Editing a minibinder against a Weissella methyltransferase

The target is the methylated-DNA--[protein]-cysteine S-methyltransferase of Weissella.

Target sequence: MDRLYYDVVSVADAELIIASTDQGLAFVGSPNAGLEEIQKFYPTYELVQDSGLNKSVSQRLNSYFQGQNVLEEIQCDIHGTDFQESVWSALRNVPYGTTQTYQQIADAIGKPKAARAVGTAIGRNPVLMVVPCHRIVSKNKGGSGYRGGLEMKKRLLELER

Starting binder sequence: NKPPRPRAEVDAGKRELRARLEASGGSVDKAMQAFRRFMRDARKLGFVEAQLEEFRNVFRAYLDEQDRRQ

Modelled complex:
Amino acid sequence: MDRLYYDVVSVADAELIIASTDQGLAFVGSPNAGLEEIQKFYPTYELVQDSGLNKSVSQRLNSYFQGQNVLEEIQCDIHGTDFQESVWSALRNVPYGTTQTYQQIADAIGKPKAARAVGTAIGRNPVLMVVPCHRIVSKNKGGSGYRGGLEMKKRLLELER
Amino acid sequence: NKPPRPRAEVDAGKRELRARLEASGGSVDKAMQAFRRFMRDARKLGFVEAQLEEFRNVFRAYLDEQDRRQ
């Protein structure tokens, strides 16, 4: 049985569950969500609490919430369909403190007619903040989704300003 | 179901991992990078899960020792 090593990180007013393999960060959860959220993404994994294997990420998340741009170097170990992975890779290229539209991501991955499918893949991002789906906004600026909640999305965009 | 690697190779691996961790100079980021690289190589060499767990214990002990040095 495959294992994920998880820990709880307290940042600002919220607790985040994070989880890693030996090869990298595999999950960052919604604010104040329980382990049930991680099981939704990794239903066949045994979850083992291990603060040591998550210490580097925990330290960087704390610094990030203090306004430091320190998430870009975090090594991730995430897997999905080829389309999902192309979208998540493109998200990691969106610079700290900036935003892009769903259409801009679709263009960046060479699939300009796939903006709706891009949105679906963004919603399935297993690693919040580090894979920065909060930086993707709709053209109309209205209620674009975010798995971590719109209040947290707004907070992250303000933090990165 | 691969046979485990010989005890001598596990013991040598533990010493090598420890040396790489000490070379990180107390940096958690560099120690984590060294650990991940070591584990990737160990899987390629055919160490089984129980032996990989021994290497994880070396890493955990290193981190605990670094906390005590603070």
């Amino acid at each position: 049985m495959d294992r994920l090593y998880y820990d709880v990180v307290s940042v600002a007013d919220a607790e985040l569950i994070i989880a890693s393999t030996d090869q990298g960060l595999a999950f960052v959860g919604s604010p104040n969500a329980g382990l049930e959220e991680i099981q939704k993404f990794y239903p066949t994994y045994e979850l083992v609490q291990d603060s040591g294997l998550n210490k580097s990420v925990s330290q960087r998340l704390n610094s990030y919430f203090q306004g430091q741009n320190v998430l870009e170097e975090i090594q991730c170990d995430i897997h999905g369909t080829d389309f999902q992975e192309s979208v998540w890779s493109a998200l990691r290229n969106v610079p700290y403190g900036t935003t892009q539209t769903y259409q801009q991501i679709a263009d960046a991955i060479g699939k300009p007619k796939a903006a709706r499918a891009v949105g679906t893949a963004i919603g399935r991002n297993p690693v919040l903040m580090v894979v920065p789906c909060h930086r993707i906004v709709s053209k109309n600026k209205g209620g674009s989704g975010y798995r971590g909640g719109l209040e947290m999305k707004k907070r992250l965009l303000e933090l990165e300003r | 179901n691969k046979p485990p690697r010989p005890r001598a190779e596990v013991d040598a691996g533990k010493r090598e991992l420890r040396a790489r961790l000490e070379a990180s100079g107390g940096s958690v980021d560099k120690a984590m990078q060294a650990f991940r690289r070591f584990m990737r190589d160990a899987r390629k060499l055919g160490f089984v899960e129980a032996q990989l767990e021994e290497f994880r214990n070396v890493f955990r002990a290193y981190l605990d020792e670094q906390d005590r040095r603070q």

All structures and binding outcomes described here are computed predictions, not laboratory measurements.

What does R36N do to the starting binder, whose R36 in helix 2 rests against target Q23? Predicted affinity is far lower, so the start remains the parent, the best design so far and the one that receives the next edit. The variant cannot be placed reliably on the target, but asparagine may offer Q23 too little packing surface.

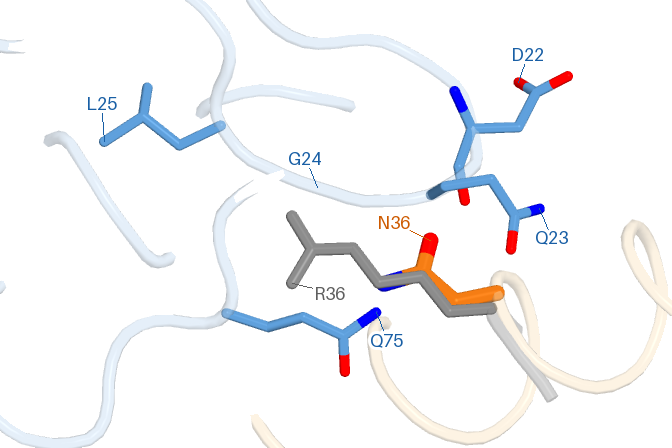
R36N near target D22, Q23 and Q75, with the old side chain gray, the new one orange and target residues blue. These views use one predicted model apiece and draw its polar contacts as dashes; a bond that most other predictions lack is treated as absent in the text.

How do R40V and L63Y fare together, given that binder R40 grazes target Q23 and binder L63, in helix 3, lies on target G52? Computed binding goes down, and neither edit is kept. The new contacts are uncertain. Tyrosine may be too bulky so close to the target's backbone, though R40V could also be responsible.

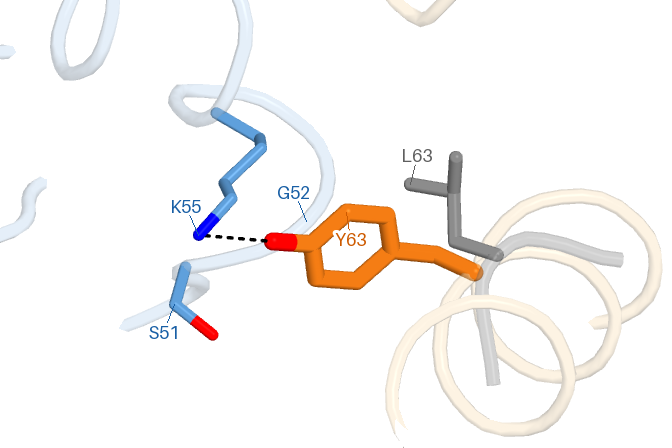
L63Y beside target S51, G52 and K55.

What if R36L replaces the arginine on target Q23 while R60E replaces the helix 3 arginine that forms a salt bridge with target D50? This design has lower predicted affinity than the parent. It yields no trustworthy bound structure. Glutamate would plausibly repel D50, but that effect cannot be separated from the leucine's.

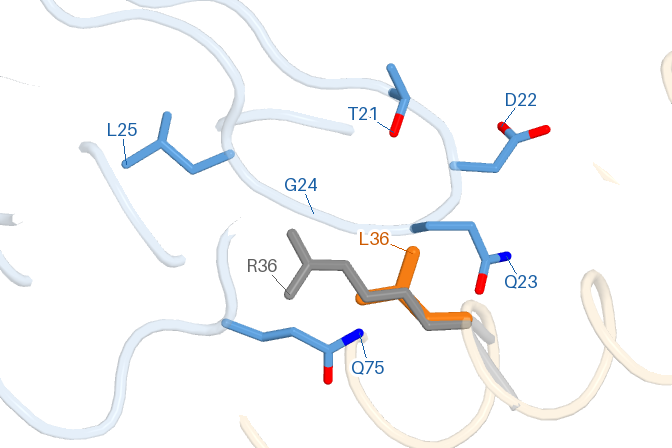
R36L laid onto the parent's pose, near target D22, Q23 and Q75.

Binder D29, in helix 2, hydrogen-bonds to target S56 and forms a salt bridge with target R60, so what follows when D29Q accompanies R36N, the edit facing target Q23? Computed binding goes down sharply, and the pose is unresolved. Glutamine lacks the charge for a salt bridge, but R36N is already very costly alone, so the share due to D29Q is unknown.

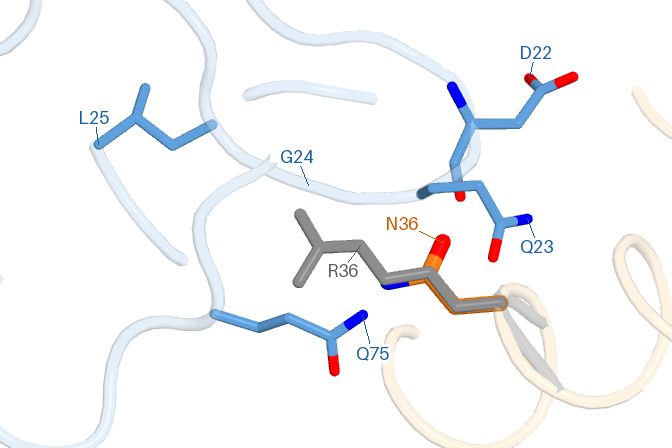
R36N overlaid on the parent's pose, beside target Q23, G24 and Q75.

What comes of M39S, where the helix 2 methionine presses against target D22? Predicted affinity is higher, and this design becomes the parent. S39 hydrogen-bonds to D22, while binder F35 gains packing against D22 and binder R60 against target D50. A small hydroxyl side chain probably suits the charged aspartate better than a long, greasy one, and may let neighbors settle closer.

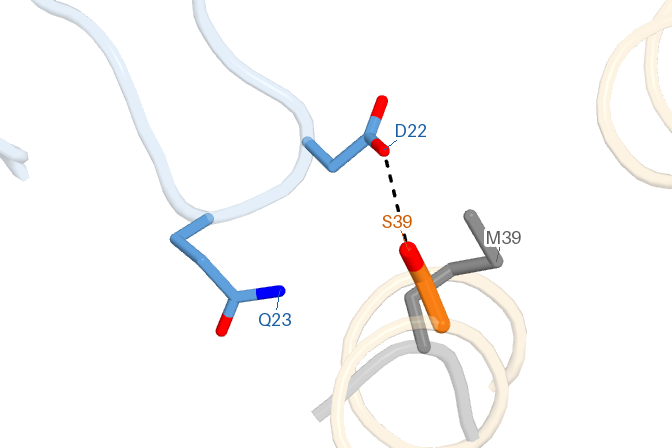
M39S with target D22 and Q23.

How does the new parent respond to L63R, which replaces the leucine lying on target G52? Computed binding goes down a long way, so leucine stays. No dependable pose shows why. One possibility is that arginine brings an unwelcome positive charge near target K55.

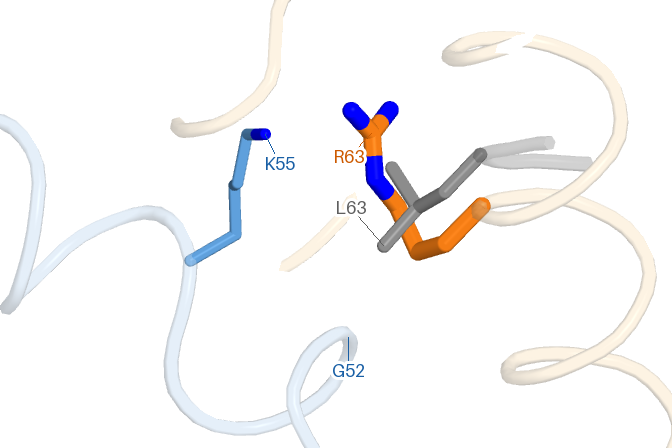
L63R next to target G52 and K55.

What happens with M32R and R36I, when binder M32 touches target L53 and S56 and binder R36 touches target Q23? Computed binding goes up, and both edits carry forward. R32 keeps contact with S56 and hydrogen-bonds to the backbone of target Q75, while I36 lies against both Q23 and Q75. Reaching Q75 from helix 2 may explain the gain, though neither edit can be credited alone.

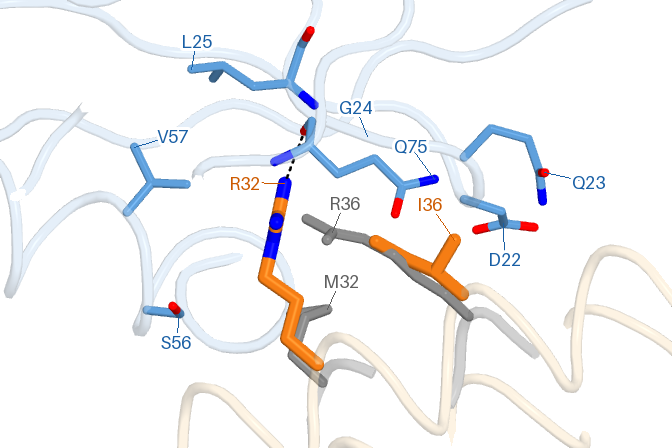
M32R and R36I among target Q23, G24, S56 and Q75.

What is the effect of D29G with S39T, where binder D29 holds target S56 and R60 and binder S39 hydrogen-bonds to target D22? Predicted affinity is much lower, and the parent stands. G29 only brushes S56, while T39 hydrogen-bonds to target Q23 and the backbone of D22. Losing the aspartate's bonds, along with glycine's tendency to loosen a helix, probably outweighs anything threonine adds.

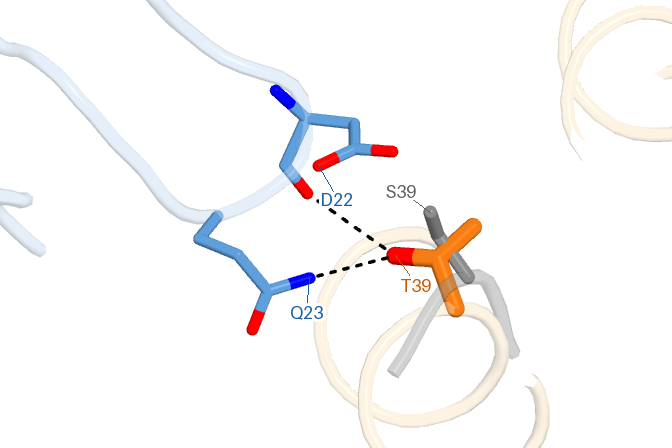
S39T alongside target D22 and Q23.

Binder I36 sits against target Q23 and Q75, so what does I36F do there? The edit sends computed binding steeply down and is dropped. The variant's placement is uncertain, but a broad, rigid ring may not fit where isoleucine or a flexible arginine does.

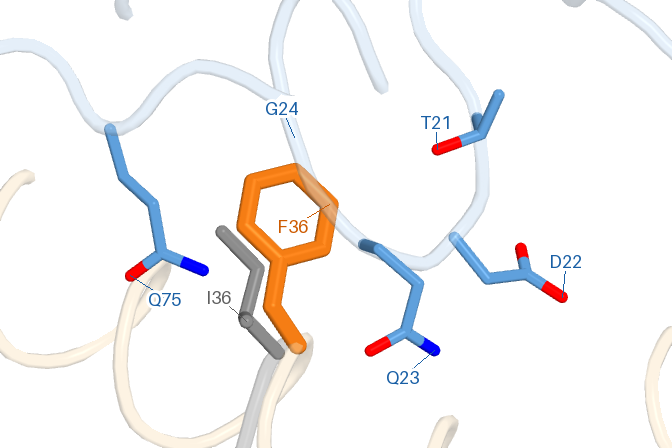
I36F near target D22, Q23 and Q75.

What about F35L, which trims the helix 2 residue resting on target D22? Predicted affinity is higher, making this design the parent. L35 only skims target D22 and L53, and binder S39 now leans on D22 without its hydrogen bond. These contacts do not explain the gain.

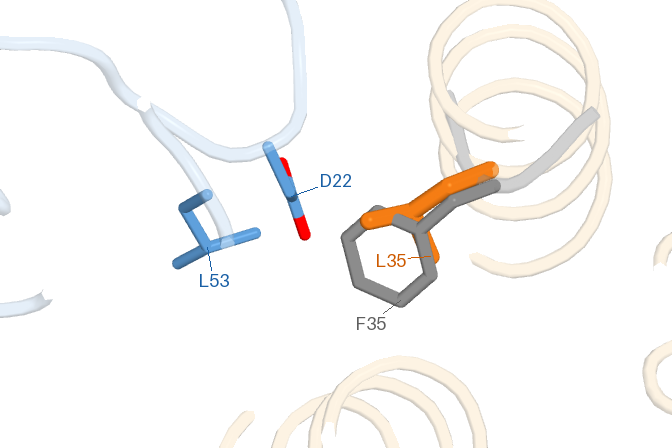
F35L with target D22 and L53.

In helix 3, binder E53 forms a salt bridge with target R3 and a hydrogen bond with target Y5, so how does E53F fare? Its predicted affinity is far lower, and glutamate is retained. No reliable complex emerges. Phenylalanine's side chain can make neither polar interaction, which is the likely cause.

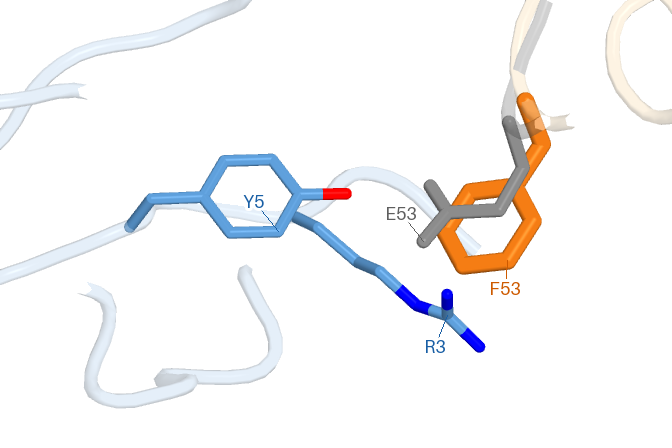
E53F beside target R3 and Y5.

What follows from I36E, which puts an acid in place of the isoleucine touching target Q23 and Q75? Computed binding goes down heavily, leaving the parent as it is. The new contacts cannot be assigned, though a negative charge may be poorly tolerated near target D22.

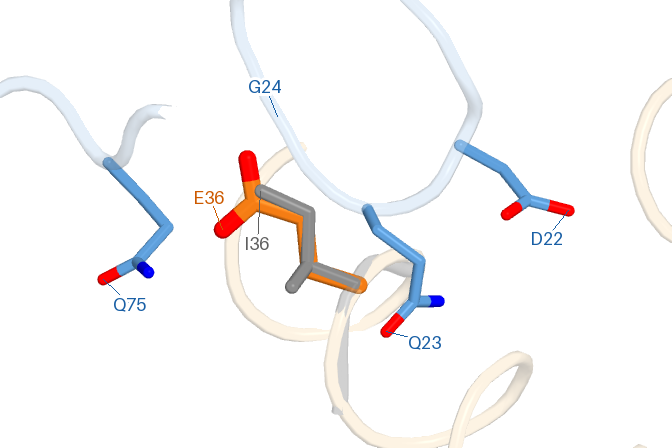
I36E among target D22, Q23, G24 and Q75.

How do S39N and R40Q play out, with binder S39 against target D22 and binder R40 just reaching target Q23? Predicted affinity is much lower, so both are discarded. Yet N39 packs against and hydrogen-bonds to D22, and Q40 does the same with Q23. The contacts leave the loss unexplained, a reminder that added hydrogen bonds need not improve a design.

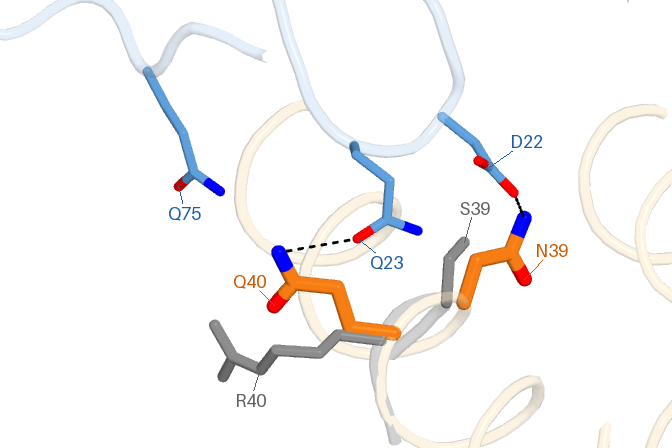
S39N and R40Q near target D22, Q23 and Q75.

What do R32E and L63V do, when binder R32 touches target S56 and bonds to the Q75 backbone, and binder L63 covers target G52? Computed binding goes down, and the parent is unchanged. E32 still meets S56 but loses the backbone bond, and V63 contacts target K55 instead of G52. Either lost contact could account for the decline.

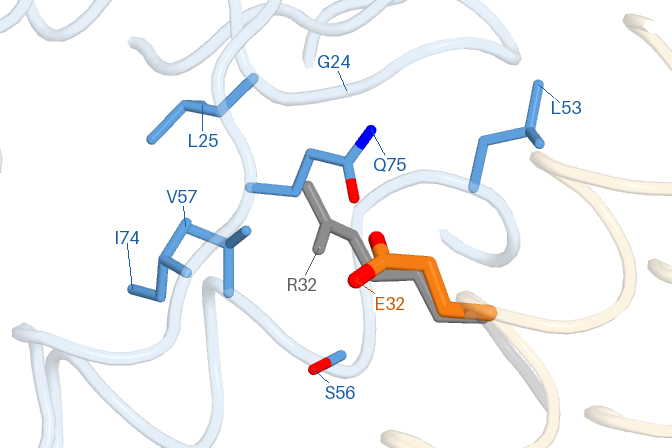
R32E with target L53, S56 and Q75.

What if R32F replaces that same arginine at target S56 and Q75, while I36R replaces the isoleucine on target Q23 and Q75? Computed binding goes up, and the pair passes into the parent. F32 lies against target D22 and G24. R36 keeps both packing contacts and adds a backbone hydrogen bond with Q23, and binder L35 now packs against D22. Together the edits seem to seat helix 2 more snugly along the target from D22 to G24.

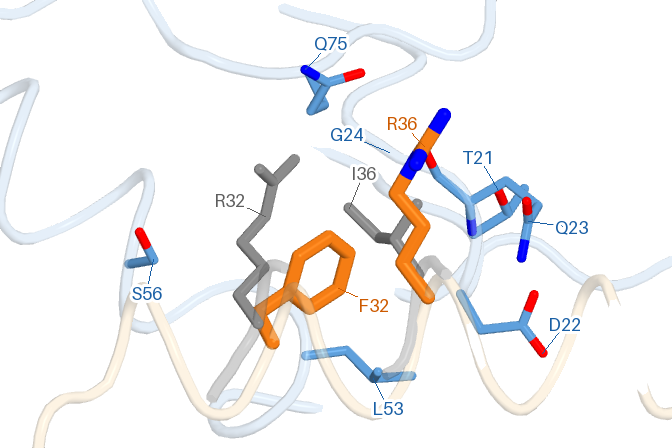
R32F and I36R among target D22, Q23, G24 and Q75.

Binder V28, in helix 2, nestles against target K55 and S56, so what does V28E bring? Predicted affinity is far lower, and valine stays. The bound arrangement is unclear. Although glutamate could in principle pair with lysine, this spot probably favors compact nonpolar packing.

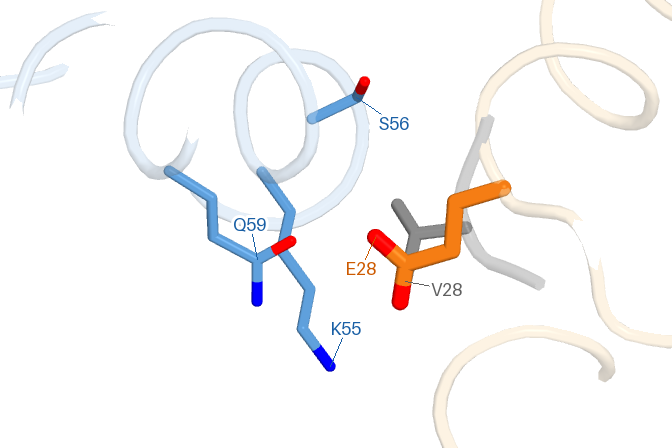
V28E next to target K55, S56 and Q59.

How does F32L compare with the parent, whose ring rests on target D22 and G24? Computed binding goes down sharply, so the ring is kept. L32 makes only glancing contact with target L53 and S56. Binder L35 loses its packing on D22, and binder R36 loses its backbone bond with target Q23 and its contact with Q75, although binder R40 now bonds to and packs against Q23. The ring appears to support its neighbors' contacts as well as its own.

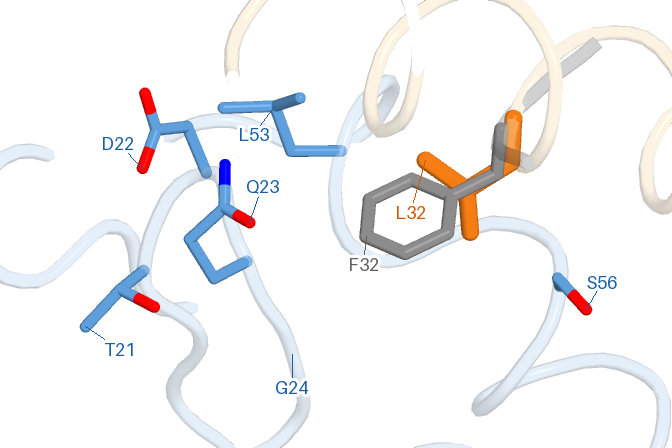
F32L near target D22, G24, L53 and S56.

And what of F32R, which exchanges the ring on target D22 and G24 for arginine? Predicted affinity is much lower, and the edit is set aside. No pose is secure enough to read. Arginine here belonged to an improved design when position 36 was isoleucine, so context may matter: R32 and R36, a helical turn apart, could repel each other.

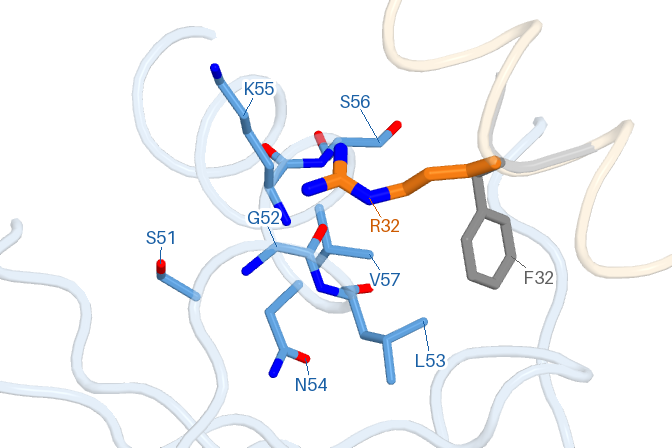
F32R laid onto the parent's pose, near target L53, K55 and S56.

What results from D29Q with R56K, given that binder D29 bonds to target S56 and R60, while binder R56 in helix 3 packs against target Y5 and D22, hydrogen-bonding to the first and forming a salt bridge with the second? Computed binding goes down greatly, and neither edit is adopted. The new contacts are undetermined. Glutamine gives up a charge and lysine lacks arginine's flat, multiply bonding tip, so either may be to blame.

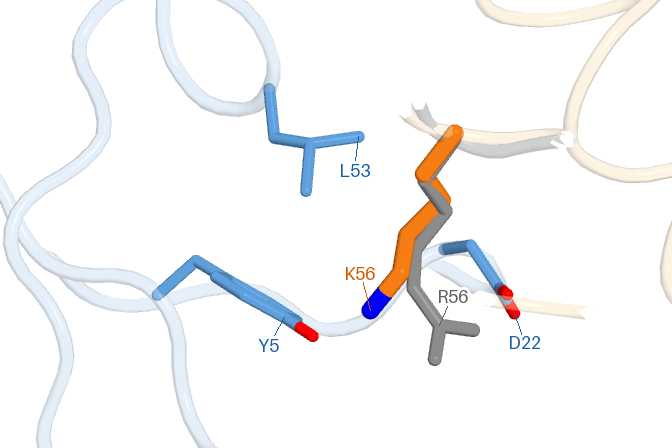
R56K overlaid on the parent's pose, with target Y5, D22 and L53.

The best design overall is the one produced by R32F and I36R, and its predicted affinity is far higher than the start's. Because position 36 is back to arginine, its net edits are M32F, F35L and M39S.

Final binder sequence: NKPPRPRAEVDAGKRELRARLEASGGSVDKAFQALRRFSRDARKLGFVEAQLEEFRNVFRAYLDEQDRRQ

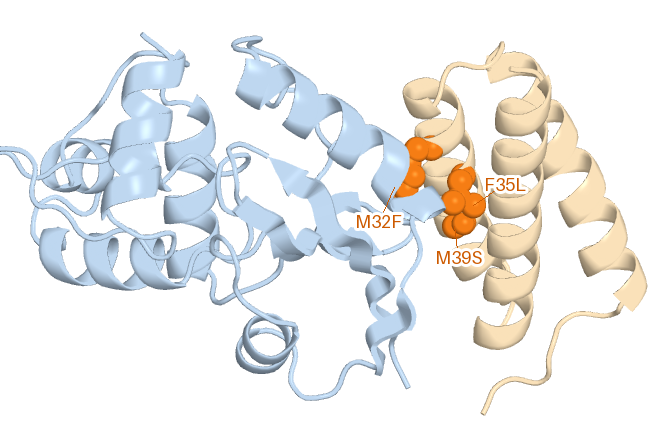
The whole final complex, with the target pale blue, the binder pale orange and the side chains that differ from the start as orange spheres.

The predictions favor a binder whose helix 2 fits closely around target D22, Q23 and G24. That means phenylalanine at 32, leucine rather than phenylalanine at 35, a small serine at 39, and arginine at 36 reaching target Q23 and Q75, with isoleucine also serving there alongside R32. Binder R43 and R56 both form salt bridges with target D22, though neither is tested alone.

Around this center, the favored design keeps nonpolar side chains against the target's helix: binder V28 on K55 and S56, binder F59 on L53, and binder L63 on G52. It also matches charges, pairing binder D29 with target R60, binder E53 with target R3, binder R60 with target D50 and binder D67 with target K55. Single edits support V28, E53 and L63, whereas binder D29 and R60 change only in pairs of edits, and F59 and D67 are never varied.

The predictions disfavor glutamate at binder position 28, phenylalanine at 53, arginine at 63, and asparagine, glutamate or phenylalanine at 36. With R36 in place, they also count strongly against trading the ring at 32 for leucine or arginine.